Biochemist: A tyrosine stands at one end of a largely helical site on the target, a DUF6017 domain-containing protein from Eubacteriales. The target sequence is MQEAIEFPLLCQQFGYEDVESVTELIVDTLCSTRPTFRIGGAEMPAEQVKGRLQMLDNGHLEYVFDCMRRNTTEIRNIRAYLLTALYNA

The starting design, a 92-residue minibinder, is SSDESAAEIVANVFKLLSIIAEIFARRNKGGNKSIEEAIEELLSAFKEALKEFLEEIKENPDDEEEQEEIRKKLKKLVREFLRKVREIIEKN

In silico complex, binder last:
């Protein structure tokens, strides 16, 4: 709450916590030794997932952040949701 | 399991941080030249920190505990970077 009040209007809806969560998810995924990751309802080979993450640019990340801002639904596995969004951006 | 090198992972993390800093600077509006310069200096400093971090780690650690320590240190660097970006924007 305090951070949202002190931020410029631009940063209030975004939230540093959301940015930190997405950033840490990407770092965890790139560093992971898992052979597959769940994307939507399917297990995807790690090489494909990491390759897609390496191609992210400004537009892709802004899209994901905007999607997070619009989503008002409770999410049981937010990391799986975010990874799917990042993969499909 | 993939054989991505530590150097490749570090390069991708730096790219990510650069993109995030650019998004924050643009969404803070106004094209504040002082903010842009401070963020560029921060990115340069963090690039050097990541390079030093890379030189300190083994290229191909097989030990899961060592790999976990490396991931922890990298995430800590990323959190410090994001915290400093936040400070620069808030001191506008």
């Amino acid at each position: 709450m305090q951070e949202a009040i002190e931020f410029p209007l631009l940063c209030q809806q975004f939230g540093y916590e959301d940015v930190e969560s997405v950033t840490e998810l990407i770092v965890d995924t790139l560093c992971s030794t898992r052979p597959t990751f769940r994307i939507g309802g399917a297990e995807m080979p790690a090489e494909q997932v990491k390759g897609r993450l390496q191609m992210l640019d400004n537009g892709h990340l802004e899209y994901v952040f905007d999607c997070m801002r619009r989503n008002t639904t409770e999410i049981r596995n937010i990391r799986a949701y975010l990874l799917t969004a990042l993969y499909n951006a | 399991s993939s054989d991505e090198s530590a150097a490749e992972i570090v390069a991708n993390v730096f790219k990510l941080l650069s993109i995030i800093a650019e998004i924050f600077a643009r969404r803070n509006k106004g094209g504040n030249k002082s903010i842009e310069e401070a963020i560029e200096e921060l990115l340069s400093a963090f690039k050097e920190a990541l390079k030093e971090f890379l030189e300190e780690i083994k290229e191909n650690p097989d030990d899961e505990e060592e790999q976990e320590e490396i991931r922890k240190k990298l995430k800590k660097l990323v959190r410090e970077f994001l915290r400093k970006v936040r400070e620069i924007i808030e001191k506008n």

How do they meet?

Structural biologist: All the structures and binding outcomes here are computed, not measured. The binder's first and third helices lie across a surface running from that tyrosine, the target's Tyr16, past Val19, Thr23 and Val27 to Cys31, bordered by acidic residues. Each step makes substitutions in the running best, initially the starting binder.

Biochemist: Is binding impaired by Arg26 to Ala?

Structural biologist: No, it's predicted to be preserved. Alanine gives up a first-helix salt bridge to target Glu62, and neighboring Arg27 loses both its bridge to target Asp66 and its unfavorable closeness to Arg69. Binder Glu4 gains a hydrogen bond to target Gln54. The Glu62 bridge seems dispensable, but with no improvement, the running best stays.

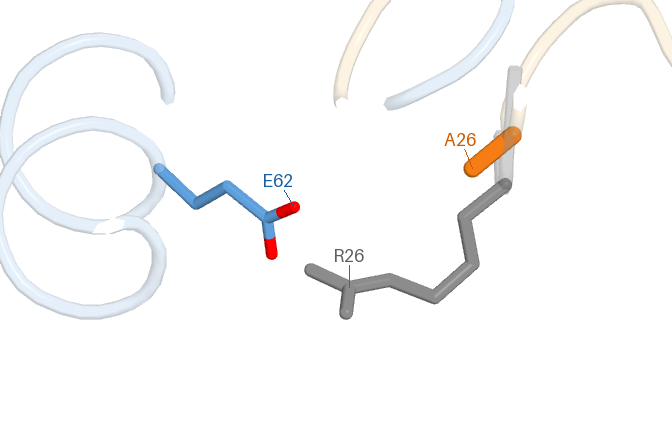
Arg26 to Ala near Glu62, with the old side chain gray, the new one orange and target residues blue. Here and below, any dashes link polar atoms that lie close in one sampled model; the text goes by what most predictions agree on, which may be fewer bonds.

Biochemist: Do Ile23 to Glu, Phe24 to Tyr and Leu82 to Val make this binder stickier?

Structural biologist: No, far less sticky in the prediction, with no reliable pose. Ile23 lies against target Glu62, where another carboxylate could be repelled. Tyrosine adds a hydroxyl where Phe24 meets target Tyr16 and Val19, and valine shortens Leu82's reach toward target Glu20 and Thr23. Any of these could be responsible.

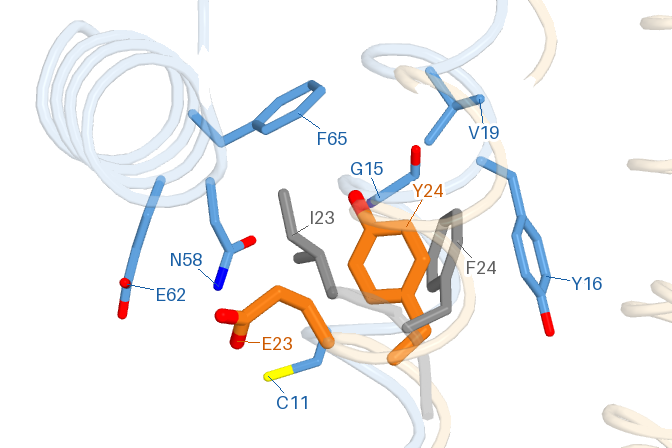
Phe24 to Tyr and Ile23 to Glu, with target Tyr16, Val19, Glu62 and Phe65.

Biochemist: How does a variant with Ile23 to Met, Arg27 to Met and Glu64 to Asp compare with the running best?

Structural biologist: It's predicted to bind about as well, and isn't kept. Flexible, nonpolar Met23 trades target Glu62 for Leu61 and Phe65. Met27 gives up the Asp66 bridge and only grazes target Gln12, while position 64 makes no lasting contact either way. Gains and losses may cancel.

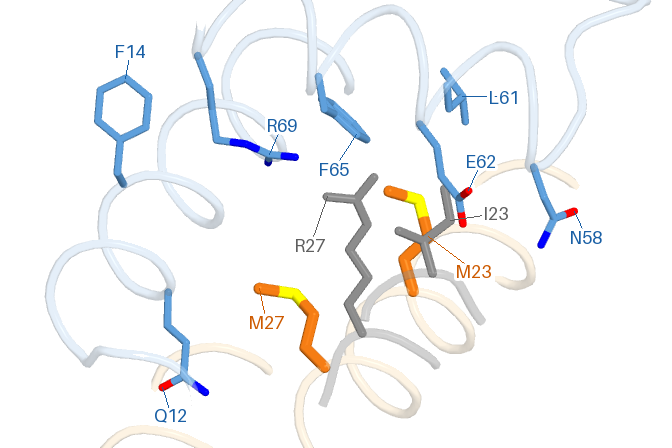
Arg27 to Met and Ile23 to Met, with target Gln12, Leu61, Glu62 and Phe65.

Biochemist: Claim: a variant with Ile9 to Leu, Ile20 to Ser and Arg86 to Phe binds about as well as the running best. True or false?

Structural biologist: False; it's predicted to bind far worse, and no dependable pose emerges. The original residues touch the target at Cys31, at Val19 and Thr23, and at Tyr16, respectively. I suspect small, polar serine leaves Ile20's greasy patch uncovered, but the substitutions can't be separated.

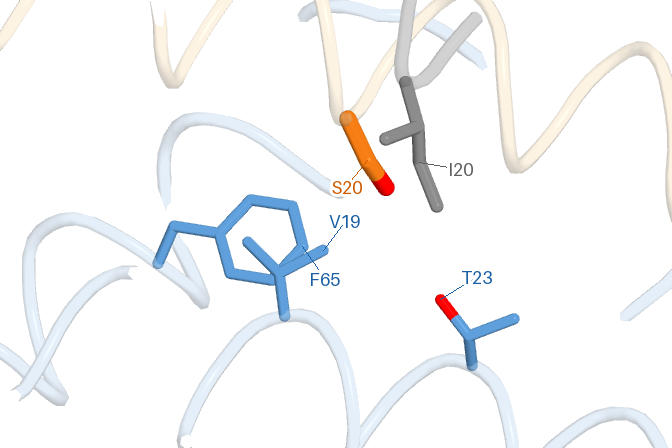
Ile20 to Ser, with target Val19, Thr23 and Phe65.

Biochemist: Would Arg26 to Lys, Lys75 to Arg and Arg86 to Pro be worth keeping?

Structural biologist: No, predicted binding declines, and the pose is uncertain. The first two preserve the positive charges that pair with target Glu62 and Asp28, though with different reach. Proline removes the long side chain resting on target Tyr16 and may kink the binder's third helix, making it a plausible culprit.

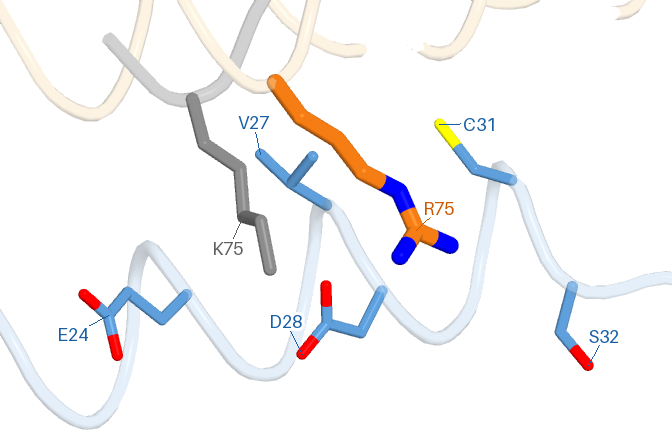
Lys75 to Arg, with target Glu24, Val27, Asp28 and Cys31.

Biochemist: Does binding survive Glu90 to Leu intact?

Structural biologist: Yes, intact in the model, though no better, so Glu90 stays. The glutamate, near the end of the third helix, has no steady partner. Leucine reaches target Tyr16, and binder Arg86 gains a salt bridge to target Glu20. Extra contacts at this edge apparently add little.

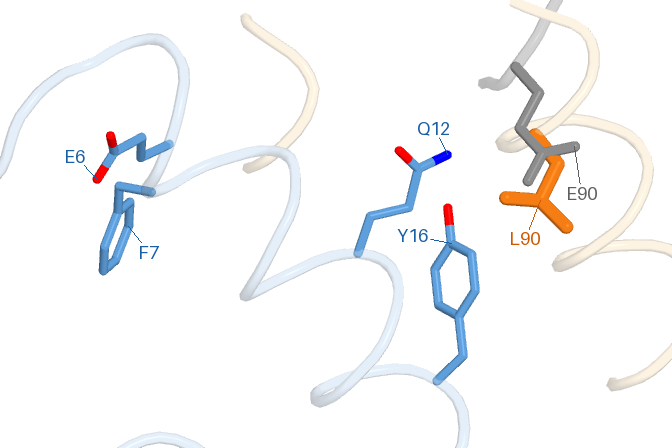
Glu90 to Leu, with target Phe7, Gln12 and Tyr16.

Biochemist: Is binding impaired by Glu8 to Asn, Glu64 to Arg and Arg79 to Leu?

Structural biologist: No, it's computed to hold about level, and the running best stands. Shorter Asn8 loses the hydrogen bond to target Gln54, and Arg64 stays out of contact. Leu79 forfeits the salt bridge to target Glu24, which binder Lys75 now leans against. Neither lost bond looks essential here.

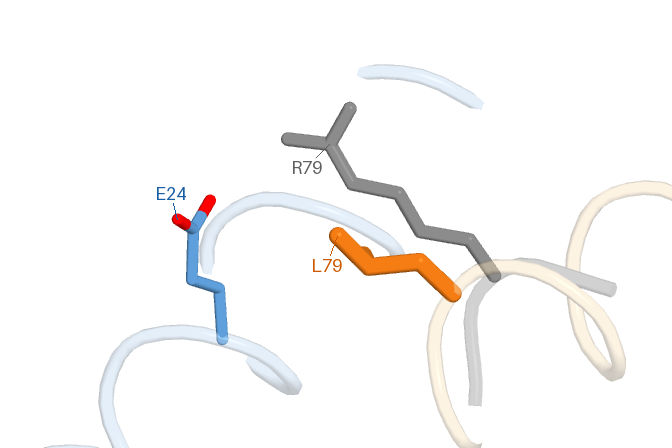
Arg79 to Leu beside target Glu24.

Biochemist: Do Lys15 to Ala, Arg27 to Leu and Lys75 to Glu make it stickier?

Structural biologist: No, the prediction is much less sticky, without a trustworthy pose. Alanine cannot make Lys15's hydrogen bond to the backbone of target Gln54, and leucine cannot bridge to Asp66. Glutamate puts a negative charge where Lys75 pairs with target Asp28. That repulsion is a likely contributor, though it isn't isolated.

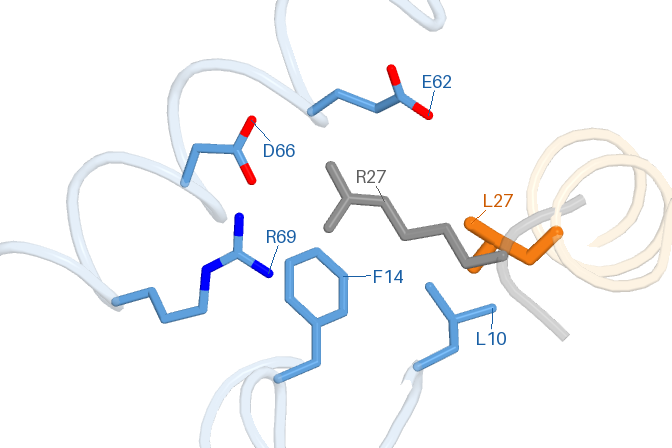
Arg27 to Leu, with the variant overlaid on the earlier pose, near target Glu62, Asp66 and Arg69.

Biochemist: Describe how the variant with Lys15 to Tyr, Arg26 to Phe and Lys75 to Arg binds.

Structural biologist: It's expected to bind more weakly than the running best, and its placement is unclear. Aromatic rings replace the charged groups that reach the target's Gln54 backbone and Glu62, and may fit those polar spots poorly. Arg75 also appears in an earlier weakened variant, but never alone, so its role is unresolved.

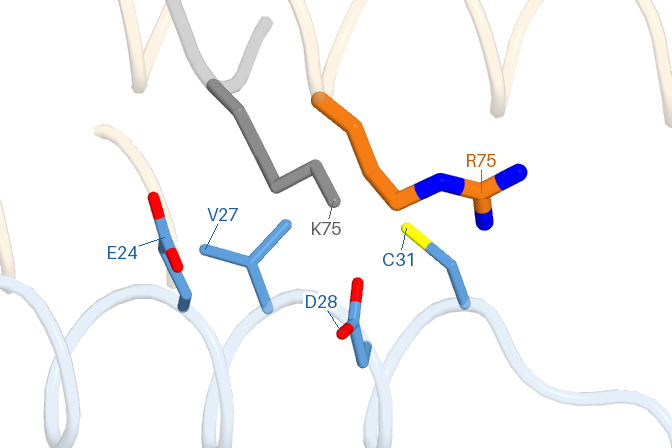
Lys75 to Arg, with target Glu24, Asp28 and Cys31.

Biochemist: Claim: Phe24 to Arg leaves binding about equal. True or false?

Structural biologist: False; predicted binding is far worse, with no convincing pose. This time a single substitution is responsible. Phe24, on the first helix, nestles against target Tyr16 and Val19. Arginine probably fails because it replaces a flat, water-shunning ring with a charge that is costly to bury.

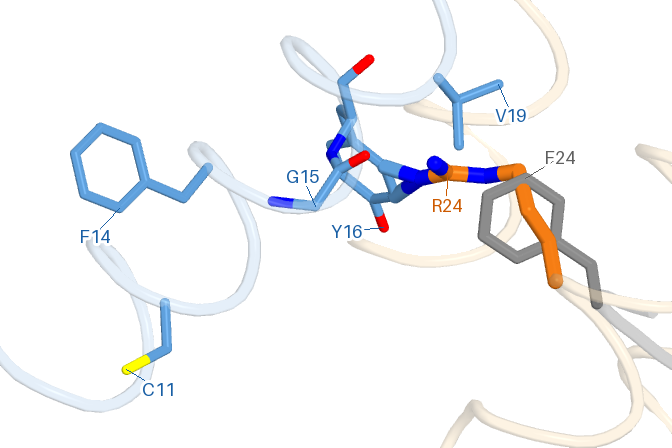
Phe24 to Arg, with target Gly15, Tyr16 and Val19.

Biochemist: Would Glu8 to His, Ile20 to Leu and Glu90 to Trp be worth adopting?

Structural biologist: No, modelled binding declines. His8 only brushes target Gln54, losing the hydrogen bond. Leu20 keeps target Thr23 but swaps Val19 for Leu61, and Trp90 reaches target Leu9 and Gln12. Altered packing at position 20 might matter, but the contacts don't clearly explain the decline.

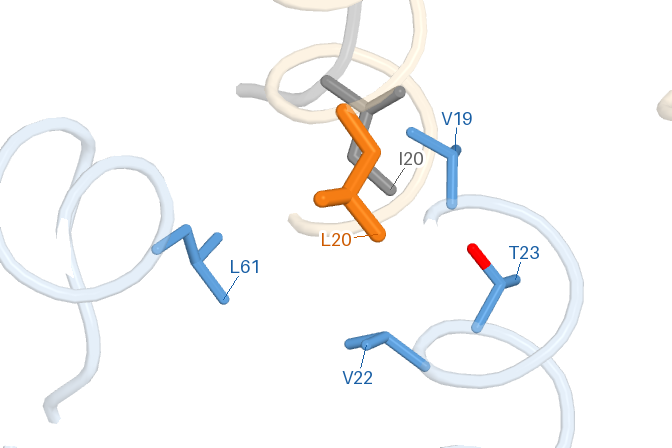
Ile20 to Leu, with target Val19, Thr23 and Leu61.

Biochemist: Does binding survive Glu22 to Lys, Arg27 to Met and Arg86 to Lys?

Structural biologist: Yes, and it's predicted to improve, making this the running best. Lys22 loses a hydrogen bond to target Asn58, while Lys86 still rests on Tyr16. Met27 leaves target Asp66 and Arg69 for Gly15 and Val19. Nonpolar cover there may help, as may replacing an acid near an acidic target. Met27 brings no net gain in its earlier combination, though, so credit belongs to the set.

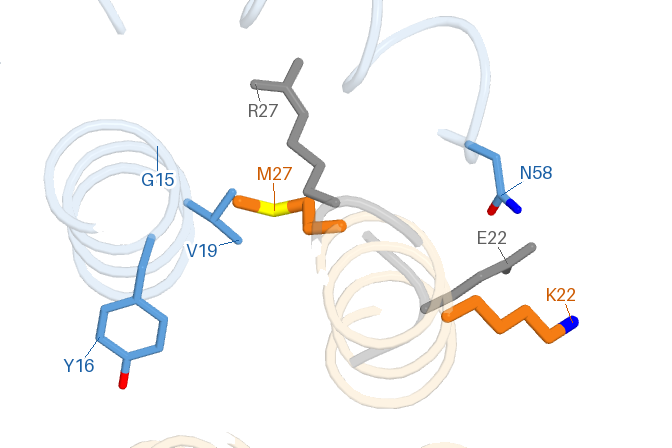
Arg27 to Met and Glu22 to Lys, with the old binder overlaid on the new pose, near target Gly15, Val19 and Asn58.

Biochemist: Is binding impaired by Ile19 to Gln?

Structural biologist: Yes, impaired, according to the prediction. Ile19, on the first helix, lies against target Asp57 and Asn58. Glutamine exchanges that packing for a hydrogen bond to the backbone of target Leu56. The new bond apparently doesn't repay the loss of a snug, branched side chain.

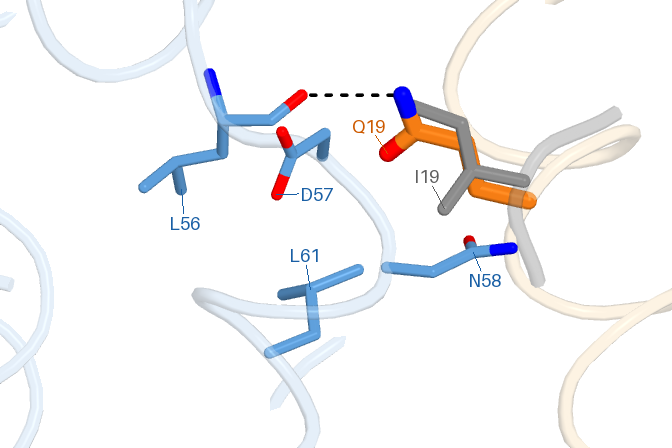
Ile19 to Gln, with target Leu56, Asp57, Asn58 and Leu61.

Biochemist: Does Arg71 to His make the binder stickier?

Structural biologist: Yes, stickier in the model, and it joins the running best. Arg71, on the third helix, touches target Cys31 and hydrogen-bonds to its backbone. Histidine stays against Cys31 but hydrogen-bonds to target Asp28 and packs against it too. The compact ring may seat the binder better. The first helix's contacts also shift, with Ile19 reaching target Leu61 and Ile20 trading Thr23 for Phe65.

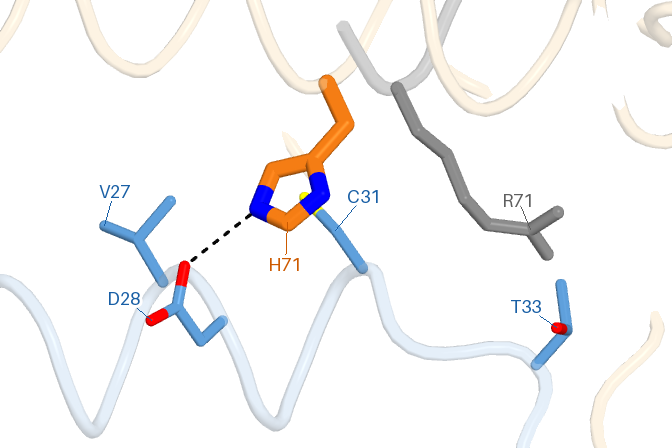
Arg71 to His, with target Val27, Asp28, Cys31 and Thr33.

Biochemist: How does the Ile9 to Thr variant compare with the running best?

Structural biologist: It's predicted to bind more weakly. Ile9 by now only skims target Leu30 and Cys31, whereas the smaller, more polar threonine settles on Leu30. Elsewhere, binder Leu16 gains target Thr23 and Ile26, while Leu17 loses Thr23 and Ile20 loses Phe65. Those losses may matter, since the local contact doesn't explain the result.

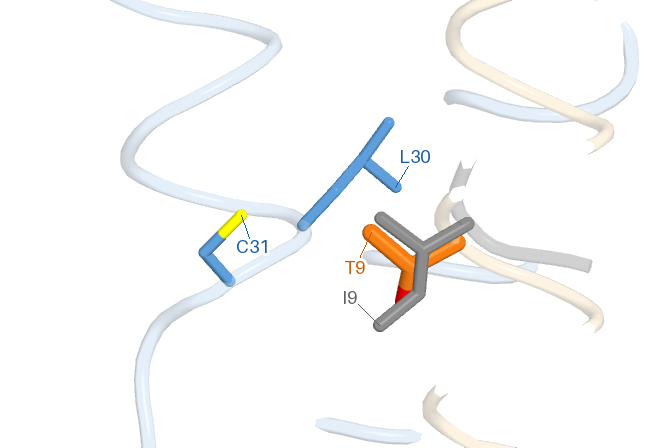
Ile9 to Thr, with target Leu30 and Cys31.

Biochemist: Claim: Ile19 to Met, Lys29 to Pro and Lys47 to Gln leave binding about equal. True or false?

Structural biologist: False; the variant is computed to bind worse. Met19 keeps target Asp57, Asn58 and Leu61 and adds Leu56. Positions 29, in a loop, and 47, in the second helix, make no stable contact before or after. Methionine's flexibility or proline's effect on the loop could be costly, but the contacts don't say.

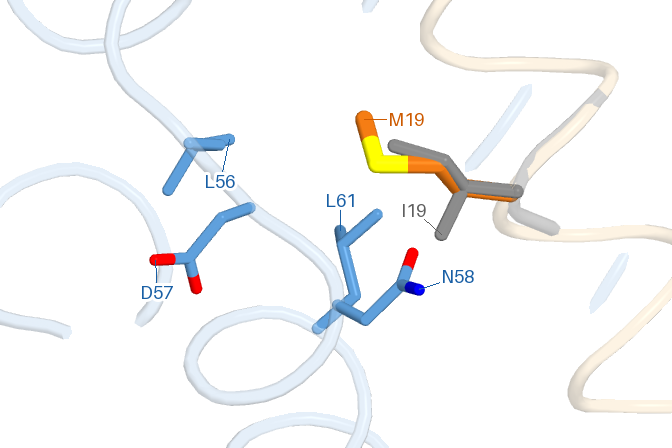
Ile19 to Met, with target Leu56, Asp57, Asn58 and Leu61.

Biochemist: Would Ile9 to Thr, Asn12 to Ala and Ile57 to Val be worth keeping?

Structural biologist: Yes, predicted binding improves, and all are carried forward. Thr9 again rests on target Leu30, Ala12 lies against Gln54 as asparagine does, and loop position 57 stays clear of the target. Binder Leu16 gains target Ile26, Ile23 gains Asn58, and Lys75 gains a bridge to Glu24. Since Thr9 alone scores worse, the gain appears to need one or both companions. Small, helix-friendly alanine may allow a closer fit.

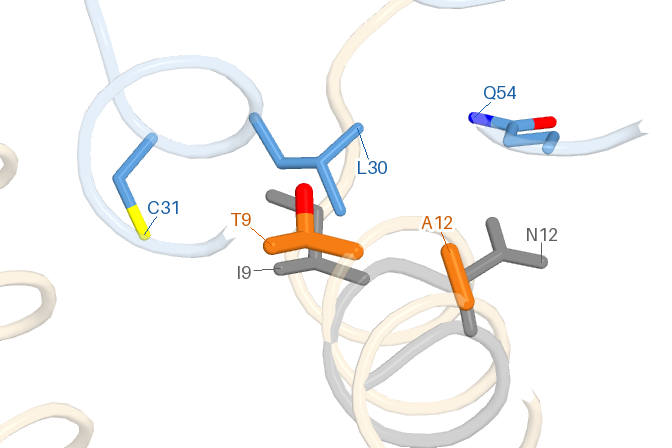
Asn12 to Ala and Ile9 to Thr, with target Leu30, Cys31 and Gln54.

Biochemist: Which design is best overall?

Structural biologist: That one, predicted to bind far better than the start, with a confidently modelled interface. It carries Thr9, Ala12, Lys22, Met27, Val57, His71 and Lys86, and reads SSDESAAETVAAVFKLLSIIAKIFARMNKGGNKSIEEAIEELLSAFKEALKEFLEEVKENPDDEEEQEEIHKKLKKLVREFLRKVKEIIEKN

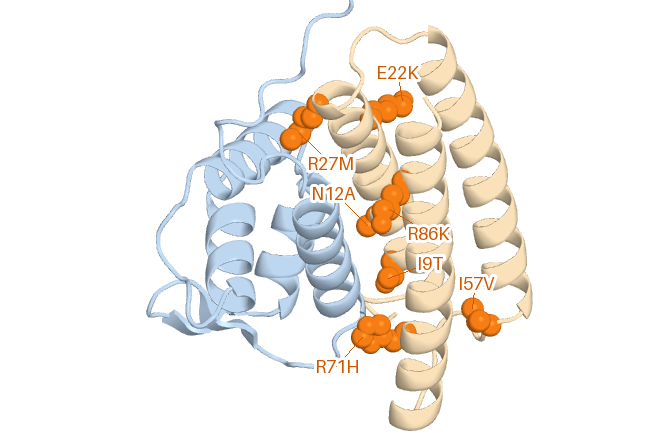
The final complex, with the target pale blue, the binder pale orange and side chains that differ from the start as orange spheres.

Biochemist: So what does this target want from a binder?

Structural biologist: The predictions favor a nonpolar face on the first helix: Phe24 against target Tyr16 and Val19, Ile19 against Asp57, Asn58 and Leu61, and Ile20 and Ile23 reaching Phe65. Binder Leu16, Val78 and Leu82 extend that cover over target Ile26, Val27 and Thr23. On the third helix, they favor His71 and Lys75 facing target Asp28, and on the first, Lys15 reaching the target's Gln54 backbone. Single substitutions support Phe24, Ile19 and His71 most directly. Small residues at binder positions 9 and 12 are favored only within their combination, while the salt bridges from Arg26 and Arg79 look optional.

The predictions argue against arginine at binder position 24 and glutamine at 19. More tentatively, they disfavor acids facing target Asp28 or Glu62, serine at binder position 20 and proline in the third helix. Added contacts alone don't guarantee better predicted binding.